Target, nuclear transport factor 2 from Shewanella: MISEQFGLGVVSSYIEFLNTGNFEGIASLYSKNAIVEDPIGSDKIVGRTAIRDFYRQAVLGVHQVNQLGQVRVANNEIAFPFEVILANDPTLTISVIDTFKLNDEGEIDTMRAFWGPGNVTSL

Starting minibinder: SREIAERLLRLVERDPGNALDIFVLANLFEIYGAEGTMDDEELISMIRRLVRVMRNIEENDKDIAPSIRERIRRRRERLERIVEELERR

This is the structural model for those sequences.
Amino acid sequence: MISEQFGLGVVSSYIEFLNTGNFEGIASLYSKNAIVEDPIGSDKIVGRTAIRDFYRQAVLGVHQVNQLGQVRVANNEIAFPFEVILANDPTLTISVIDTFKLNDEGEIDTMRAFWGPGNVTSL
Amino acid sequence: SREIAERLLRLVERDPGNALDIFVLANLFEIYGAEGTMDDEELISMIRRLVRVMRNIEENDKDIAPSIRERIRRRRERLERIVEELERR
């Protein structure tokens, strides 16, 4: 069973890596055969290599990521609210809830990002 | 809505190297097409602008990872099908 403190560390690293453009660090959080669905309903991204490539492009669009509330850790699963402020227009934000499902080694096996049109807002 | 989509579209037309903005727009347009919450002619026009950006990236961006090029291609094809469906209505 993954500890709460370990789960909090995963989220802290994920956010820090997004904020510093460290897509290799992000990829290292994932298991070899992990699956990303971002947003829910989109084509899945399968495997650490494809996930690395995805985040390599995604970090170019990030001005800043802010955690918006408490991280929830339960039964090797994590859910947390955050916002992405867009690099090319920092008055635009995407409000997201991510969920992670961790394997027994503490790597992310599944990531699902919850956001839709109502979560893309401007100041 | 429509205002935010137009702002994003202008951003990707000006600087198409940011795949995040492109994927955000593709997601918005797919939902608008399914829900019918935007004027069809306006949505068709916006989708065609995004498709033009996506085609240029697919054809000319030599630095993009093959997996991302393929993801852009799949999204573009889906958007083109949405335009076809809207034009039949």
């Amino acid at each position: 069973m993954i500890s709460e403190q370990f789960g909090l560390g995963v989220v802290s690293s994920y956010i820090e890596f997004l904020n510093t453009g460290n897509f290799e660090g992000i990829a290292s959080l994932y298991s070899k055969n992990a699956i990303v669905e971002d947003p829910i309903g989109s084509d899945k991204i399968v495997g650490r290599t494809a996930i690395r490539d995805f985040y390599r492009q995604a970090v170019l669009g990030v001005h800043q990521v802010n955690q918006l509330g408490q991280v929830r850790v339960a039964n090797n699963e994590i859910a947390f609210p955050f916002e992405v402020i867009l690099a090319n227009d920092p008055t635009l934000t995407i409000s997201v809830i991510d969920t992670f499902k961790l394997n027994d080694e503490g790597e992310i096996d599944t990531m699902r990002a919850f956001w839709g049109p109502g979560n893309v807002t401007s100041l | 809505s429509r205002e935010i989509a137009e702002r994003l579209l202008r951003l990707v037309e000006r600087d198409p190297g940011n795949a995040l903005d492109i994927f955000v727009l593709a997601n918005l347009f797919e939902i608008y097409g399914a829900e019918g919450t935007m004027d069809d002619e306006e949505l068709i026009s916006m989708i065609r602008r995004l498709v033009r950006v996506m085609r240029n990236i697919e054809e000319n961006d030599k630095d993009i990872a093959p997996s991302i090029r393929e993801r852009i291609r799949r999204r573009r094809e889906r958007l083109e099908r949405i335009v076809e469906e809207l034009e039949r209505r």

All structures and effects described here come from comparing computed predictions, not from measurements.

## Step 1: Leu20Phe

Q: Leu20, in the binder's second helix, rests against target Gly61. Does Leu20Phe improve predicted binding, or is it a liability?

A: It improves predicted binding and becomes the running best. The ring keeps Gly61 and reaches target Ala58, Leu86 and Ile94, probably filling a hydrophobic hollow that leucine leaves partly empty. Binder Arg7 loses a hydrogen bond to target Ser122.

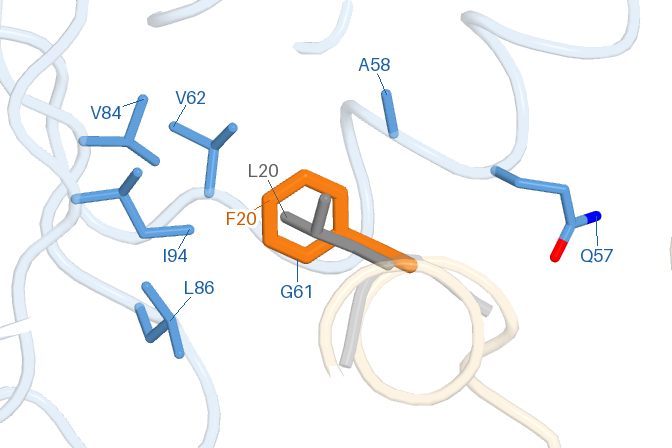
Leu20Phe near target Ala58, Gly61, Leu86 and Ile94, with the old side chain gray, the new one orange and target residues blue. In every panel, a dashed line is a polar contact in that particular model; the description keeps to bonds found in a majority of the models.

## Step 2: Tyr32His + Ala65Pro

Q: Binder Tyr32, in the second helix, touches target Pro117, while the binder's loop residue Ala65 touches target Asp53. How does Tyr32His + Ala65Pro change predicted affinity?

A: Predicted affinity falls, and the pair is dropped. Both positions keep their partners, so contacts offer no explanation. Proline may strain the loop, or the more polar histidine may suit Pro117 less well.

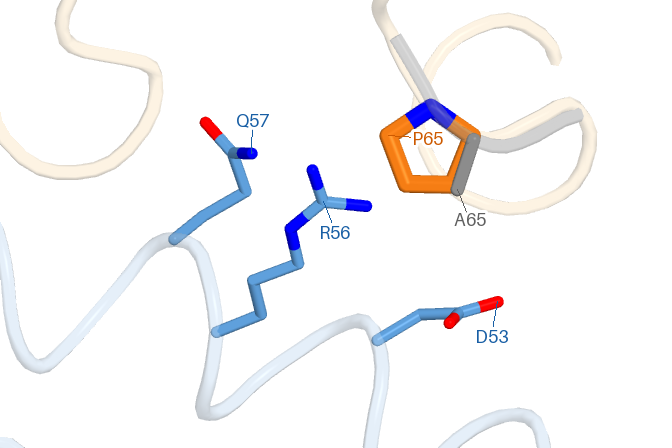
Ala65Pro near target Asp53, Arg56 and Gln57.

## Step 3: Asn18Asp

Q: Asn18, in a binder loop, grazes target Gln57, Leu60, Gly61 and Asn88. Does predicted binding go down after Asn18Asp?

A: Yes, it goes down sharply, so asparagine stays. Aspartate contacts Leu60 and hydrogen-bonds to Asn88, and binder Ala19 gains a backbone hydrogen bond to Gln57, but binder Arg74 loses its salt bridge to target Asp43. As the side chain barely changes shape, the likely cost is a partly buried negative charge facing an acidic target.

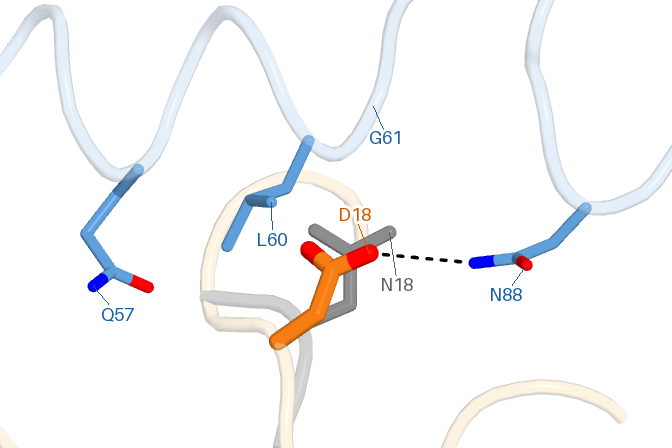
Asn18Asp among target Gln57, Leu60, Gly61 and Asn88.

## Step 4: Arg7Asn

Q: Arg7, in the binder's first helix, forms a salt bridge with target Asp89, hydrogen-bonds to Thr91 and lies against Leu92. Is Arg7Asn a gain or a loss for predicted binding?

A: Seemingly a loss, and arginine is kept. Asparagine makes no lasting contact, presumably lacking the reach and charge. New hydrogen bonds from binder residues 18 and 19 to target Leu60 and Gln57 do not appear to compensate.

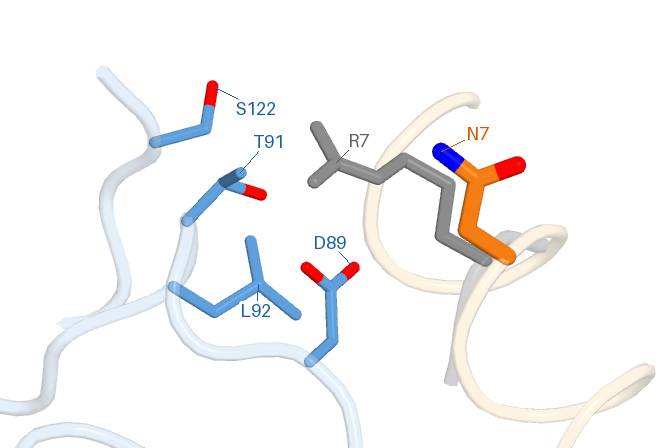
Arg7Asn near target Asp89, Thr91, Leu92 and Ser122.

## Step 5: Ala19Ile

Q: Ala19, early in the binder's second helix, touches target Gln57. Does Ala19Ile show enhanced predicted affinity over the running best?

A: Yes, enhanced, and it is carried forward. Isoleucine also touches Gln57, and binder Phe23, a helical turn away, now meets target Phe54. The larger side chain may cover more of the glutamine and help seat the helix.

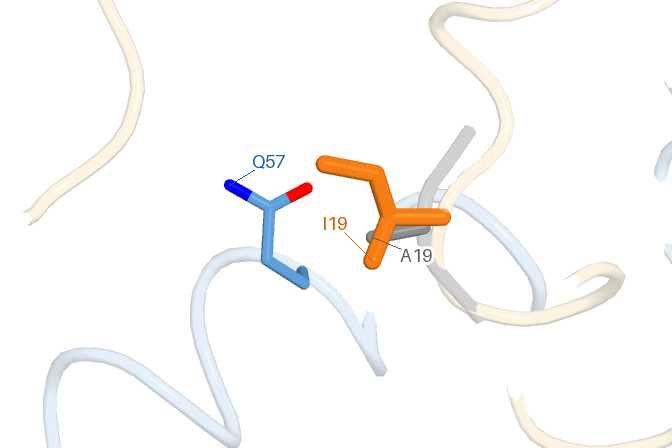
Ala19Ile beside target Gln57.

## Step 6: Phe29Leu + Arg75Tyr

Q: Neither Phe29, in the binder's second helix, nor Arg75, in its fourth, holds a contact with the target. What happens to predicted affinity with Phe29Leu + Arg75Tyr?

A: Predicted affinity rises, and both join the running best. Leu29 stays off the interface and Tyr75 only brushes target Ser42. However, binder Arg71 gains a hydrogen bond to the backbone of target Asp38, and binder Arg74 settles against target Asp43. The benefit may be indirect, and neither substitution can be credited alone.

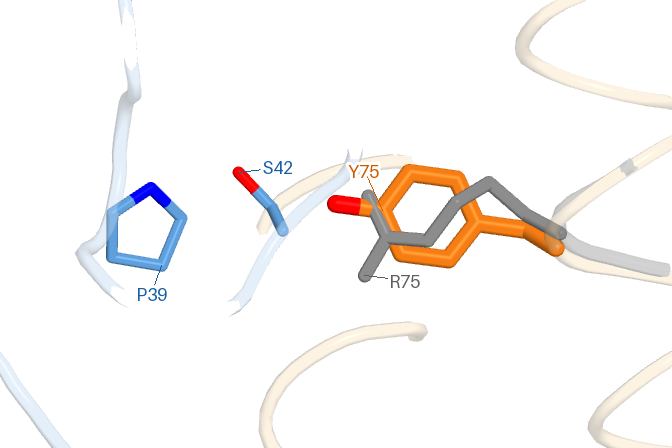
Arg75Tyr near target Pro39 and Ser42.

## Step 7: Leu11Ile

Q: Leu11, in the binder's first helix, leans on target Asn88 and Asp89. Is Leu11Ile expected to improve binding, or is it a liability?

A: Neither; it is predicted to be neutral, and leucine stays. Isoleucine keeps only Asn88, while binder Ile4 and Ser67 pick up target Ser122 and Ala50, respectively. These small shifts may cancel.

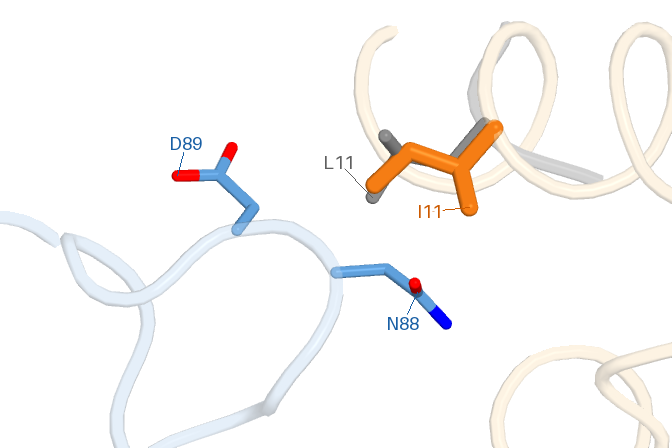
Leu11Ile beside target Asn88 and Asp89.

## Step 8: Ile68Val

Q: Ile68, in the binder's fourth helix, sits against target Asp53 and Gln57. What change in predicted affinity follows Ile68Val?

A: Predicted affinity holds steady, and valine is not adopted. It reaches both partners, so isoleucine's extra carbon seems dispensable. Hydrogen bonds from binder Asn18 to target Asn88 and binder Ser67 to target Asp53 disappear without evident cost.

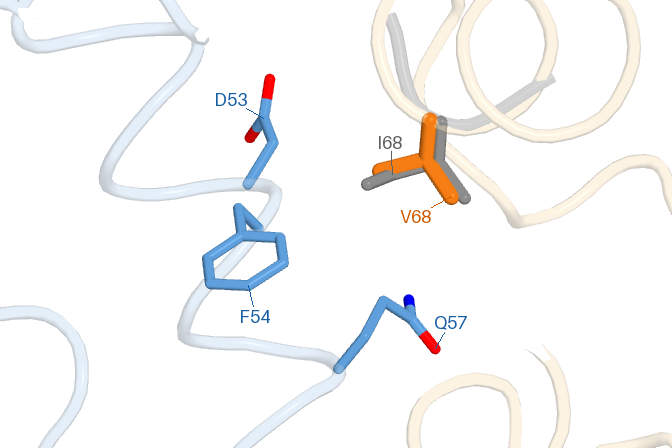
Ile68Val near target Asp53, Phe54 and Gln57.

## Step 9: Ile31Phe + Arg78Lys

Q: Binder Ile31, in the second helix, touches target Pro117, and binder Arg78, in the fourth, forms a salt bridge with target Asp43. Does Ile31Phe + Arg78Lys lower predicted binding?

A: No, it stays level, and neither is kept. Lysine preserves the salt bridge, and phenylalanine adds target Trp115 and Gly116. Binder Leu28 gains target Val120 but binder Val24 loses Trp115, so packing seems merely redistributed.

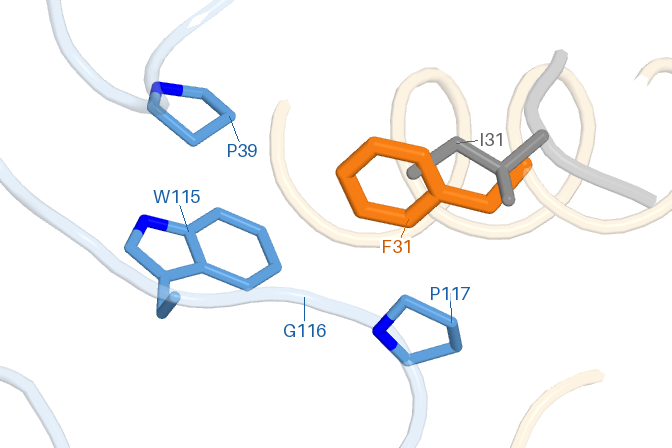
Ile31Phe near target Pro39, Trp115, Gly116 and Pro117.

## Step 10: Tyr32Trp

Q: Binder Tyr32 lies against target Pro117. Would you call Tyr32Trp a gain or a loss for predicted binding?

A: Seemingly a wash, so tyrosine remains. Tryptophan also touches only Pro117. Aromatic rings stack well on proline, but the larger one apparently finds nothing more to cover.

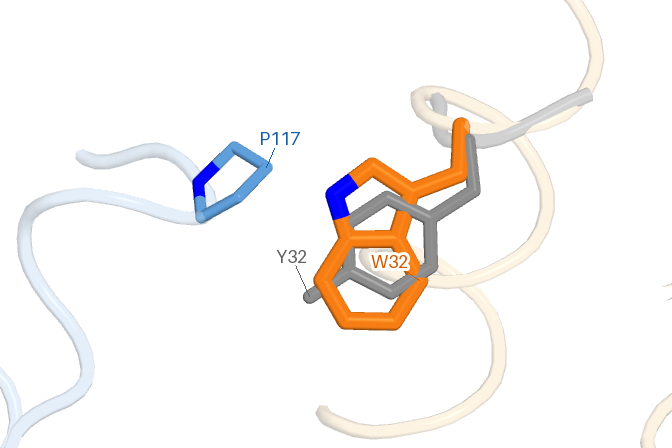
Tyr32Trp beside target Pro117.

## Step 11: Asp61Asn

Q: Asp61, in a binder loop, has no stable contact with the target. Is Asp61Asn predicted to enhance affinity over the running best?

A: No, predicted affinity is comparable, and aspartate stays. Asparagine makes no contact either, so the charge is probably too distant to matter.

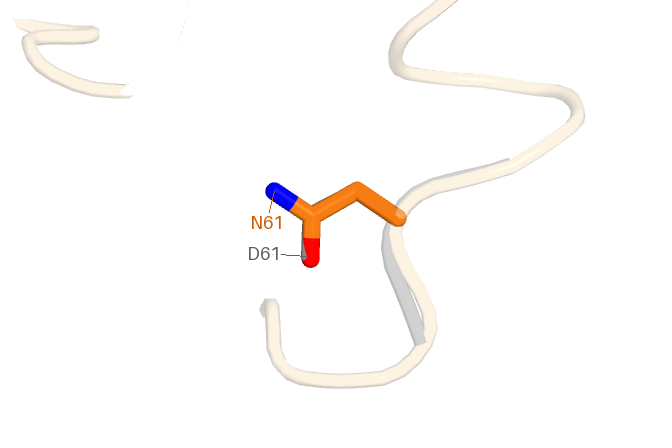
Asp61Asn, with no target residue close enough to draw.

## Step 12: Thr37Ser

Q: Thr37, in another binder loop, also lies off the interface. What happens to predicted affinity when Thr37Ser is introduced?

A: Predicted affinity holds steady, and threonine is retained. Serine keeps the hydroxyl and sheds a methyl group, a difference the target is unlikely to sense from afar.

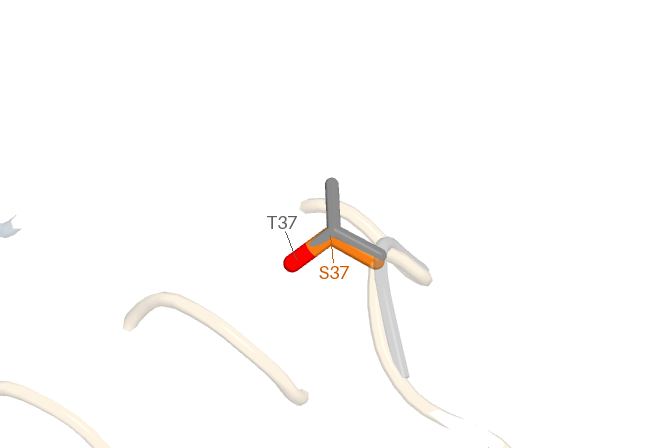
Thr37Ser, with no target residue near enough to show.

## Step 13: Ile4Phe + Arg78Lys

Q: Ile4, in the binder's first helix, nestles against target Leu92, Val120 and Thr121, while binder Arg78 pairs with target Asp43. Does Ile4Phe + Arg78Lys help predicted binding, or hinder it?

A: Neither; it comes out neutral and is set aside. Lysine again holds the salt bridge. Phenylalanine adds target Ile94, and binder Ser1 and Leu28 gain contacts, but binder Leu8 leaves target Leu92, and binder Arg7 and Asn18 lose hydrogen bonds. The ring may gain room at its neighbors' expense.

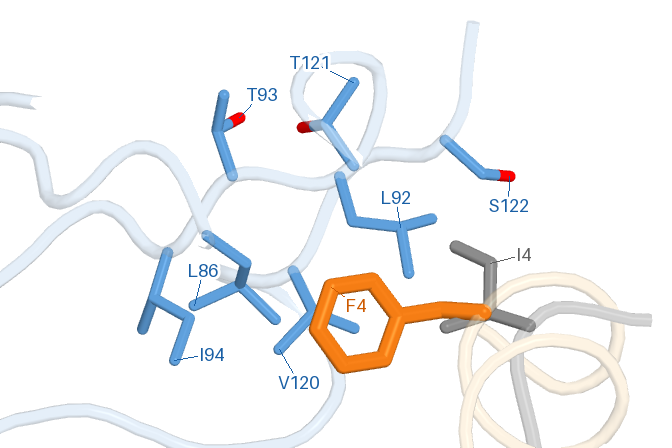
Ile4Phe among target Leu92, Ile94, Val120 and Thr121.

## Step 14: Val24Ile

Q: Val24, midway along the binder's second helix, contacts target Ile94 and Trp115. How does predicted affinity respond to Val24Ile?

A: Predicted affinity holds steady, so valine stays. Isoleucine extends to target Leu86, but binder Phe20 loses Ile94. The two side chains may be competing for the same hydrophobic space.

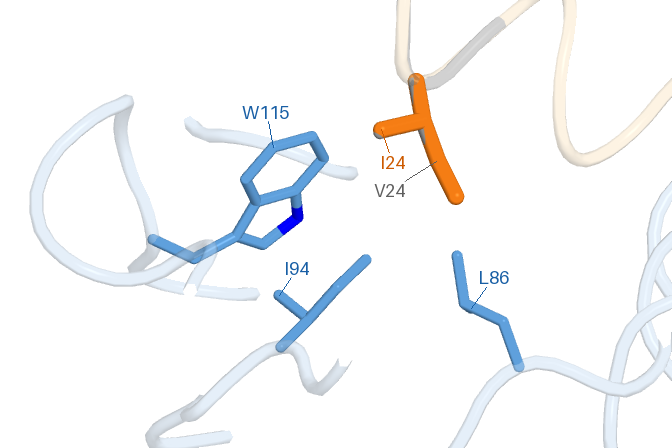
Val24Ile against target Leu86, Ile94 and Trp115.

## Step 15: Ile31Leu + Arg71Tyr

Q: Binder Ile31 touches target Pro117. Arg71, in the binder's fourth helix, hydrogen-bonds to target Ser42 and the backbones of Asp38 and Asp43, and lies against Ile45. Does predicted binding drop after Ile31Leu + Arg71Tyr?

A: Yes, it drops, and the running best stands. Leucine keeps Pro117. Tyrosine packs against target Asp43, Ile45 and Phe54, but hydrogen-bonds only to the Asp43 backbone. Losing arginine's charge and hydrogen bonds at this acidic loop is the likelier cause, though neither substitution is tested alone.

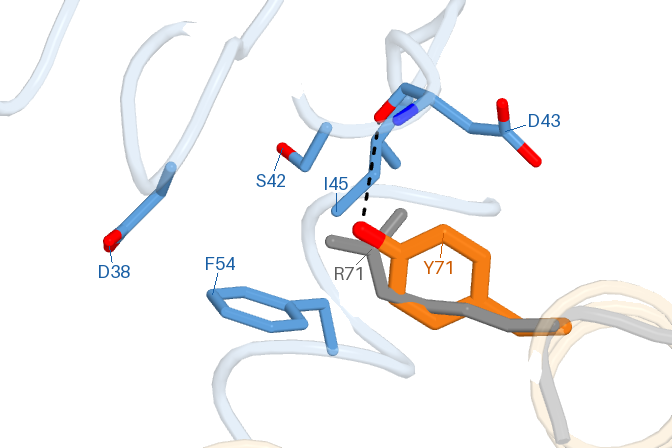
Arg71Tyr near target Asp38, Ser42, Asp43, Ile45 and Phe54.

## Step 16: Asp21Val + Tyr32Ile

Q: In the binder's second helix, Asp21 hydrogen-bonds to target Asn88 and Tyr32 touches target Pro117. Is Asp21Val + Tyr32Ile a predicted gain or loss for binding?

A: Seemingly neither, and the pair is left behind. Both positions lose touch with the target, while binder Asp15 takes up a hydrogen bond to Asn88 and binder Leu28 reaches target Val120. The original contacts appear replaceable.

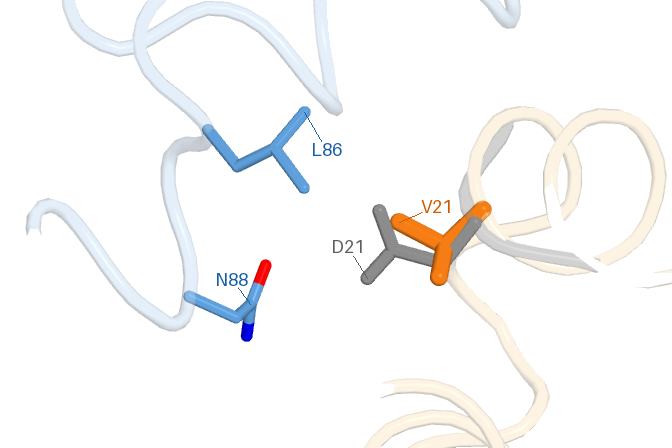
Asp21Val near target Leu86 and Asn88.

## Step 17: Ile72Val

Q: Ile72, in the binder's fourth helix, makes no persistent contact with the target. Does Ile72Val show enhanced predicted affinity over the running best?

A: No, comparable, and isoleucine stays. Valine is likewise off the interface, which probably explains the tie. A new contact between binder Ile4 and target Ser122 brings no evident benefit.

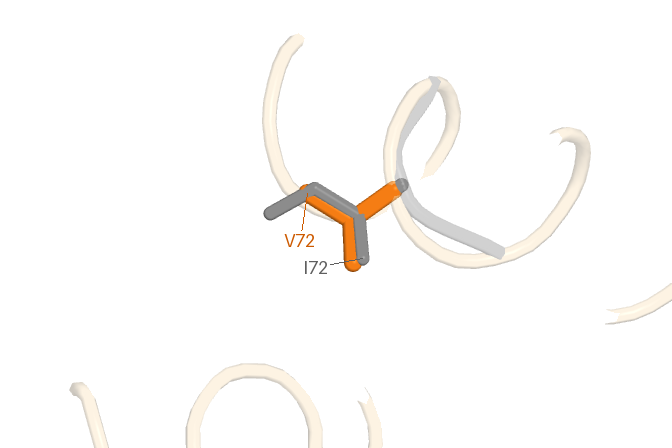
Ile72Val, with no target residue within drawing range.

## What the target wants

The best design overall dates from step 6 and carries Ala19Ile + Leu20Phe + Phe29Leu + Arg75Tyr. It is predicted to bind far better than the start, with a confidently modelled interface.

Its sequence: SREIAERLLRLVERDPGNIFDIFVLANLLEIYGAEGTMDDEELISMIRRLVRVMRNIEENDKDIAPSIRERIRRYRERLERIVEELERR

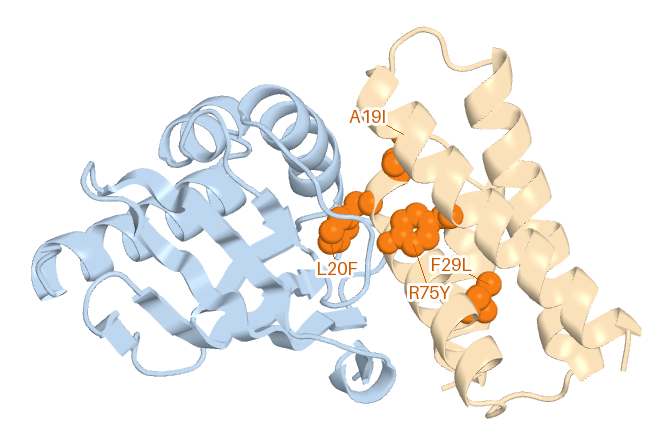
The final complex, with the target pale blue, the binder pale orange and the side chains that differ from the start as orange spheres.

The predictions favor a hydrophobic center on the binder's second helix: phenylalanine at 20 for the hollow around target Leu86 and Ile94, isoleucine at 19 against target Gln57, Phe23 against target Phe54, and valine or isoleucine at 24 by target Trp115. Extra bulk at binder positions 4, 24, 31 and 32 brings no predicted gain.

Around that center, the predictions favor long, positive side chains facing acidic loops: arginine at 7 for target Asp89, probably arginine at 71 for the loop from target Asp38 to Asp43, and arginine or lysine at 78 for Asp43. Binder position 18 is best left neutral, as asparagine. The changes to avoid are aspartate at 18, a short uncharged residue at 7 and the pairs Tyr32His + Ala65Pro and Ile31Leu + Arg71Tyr.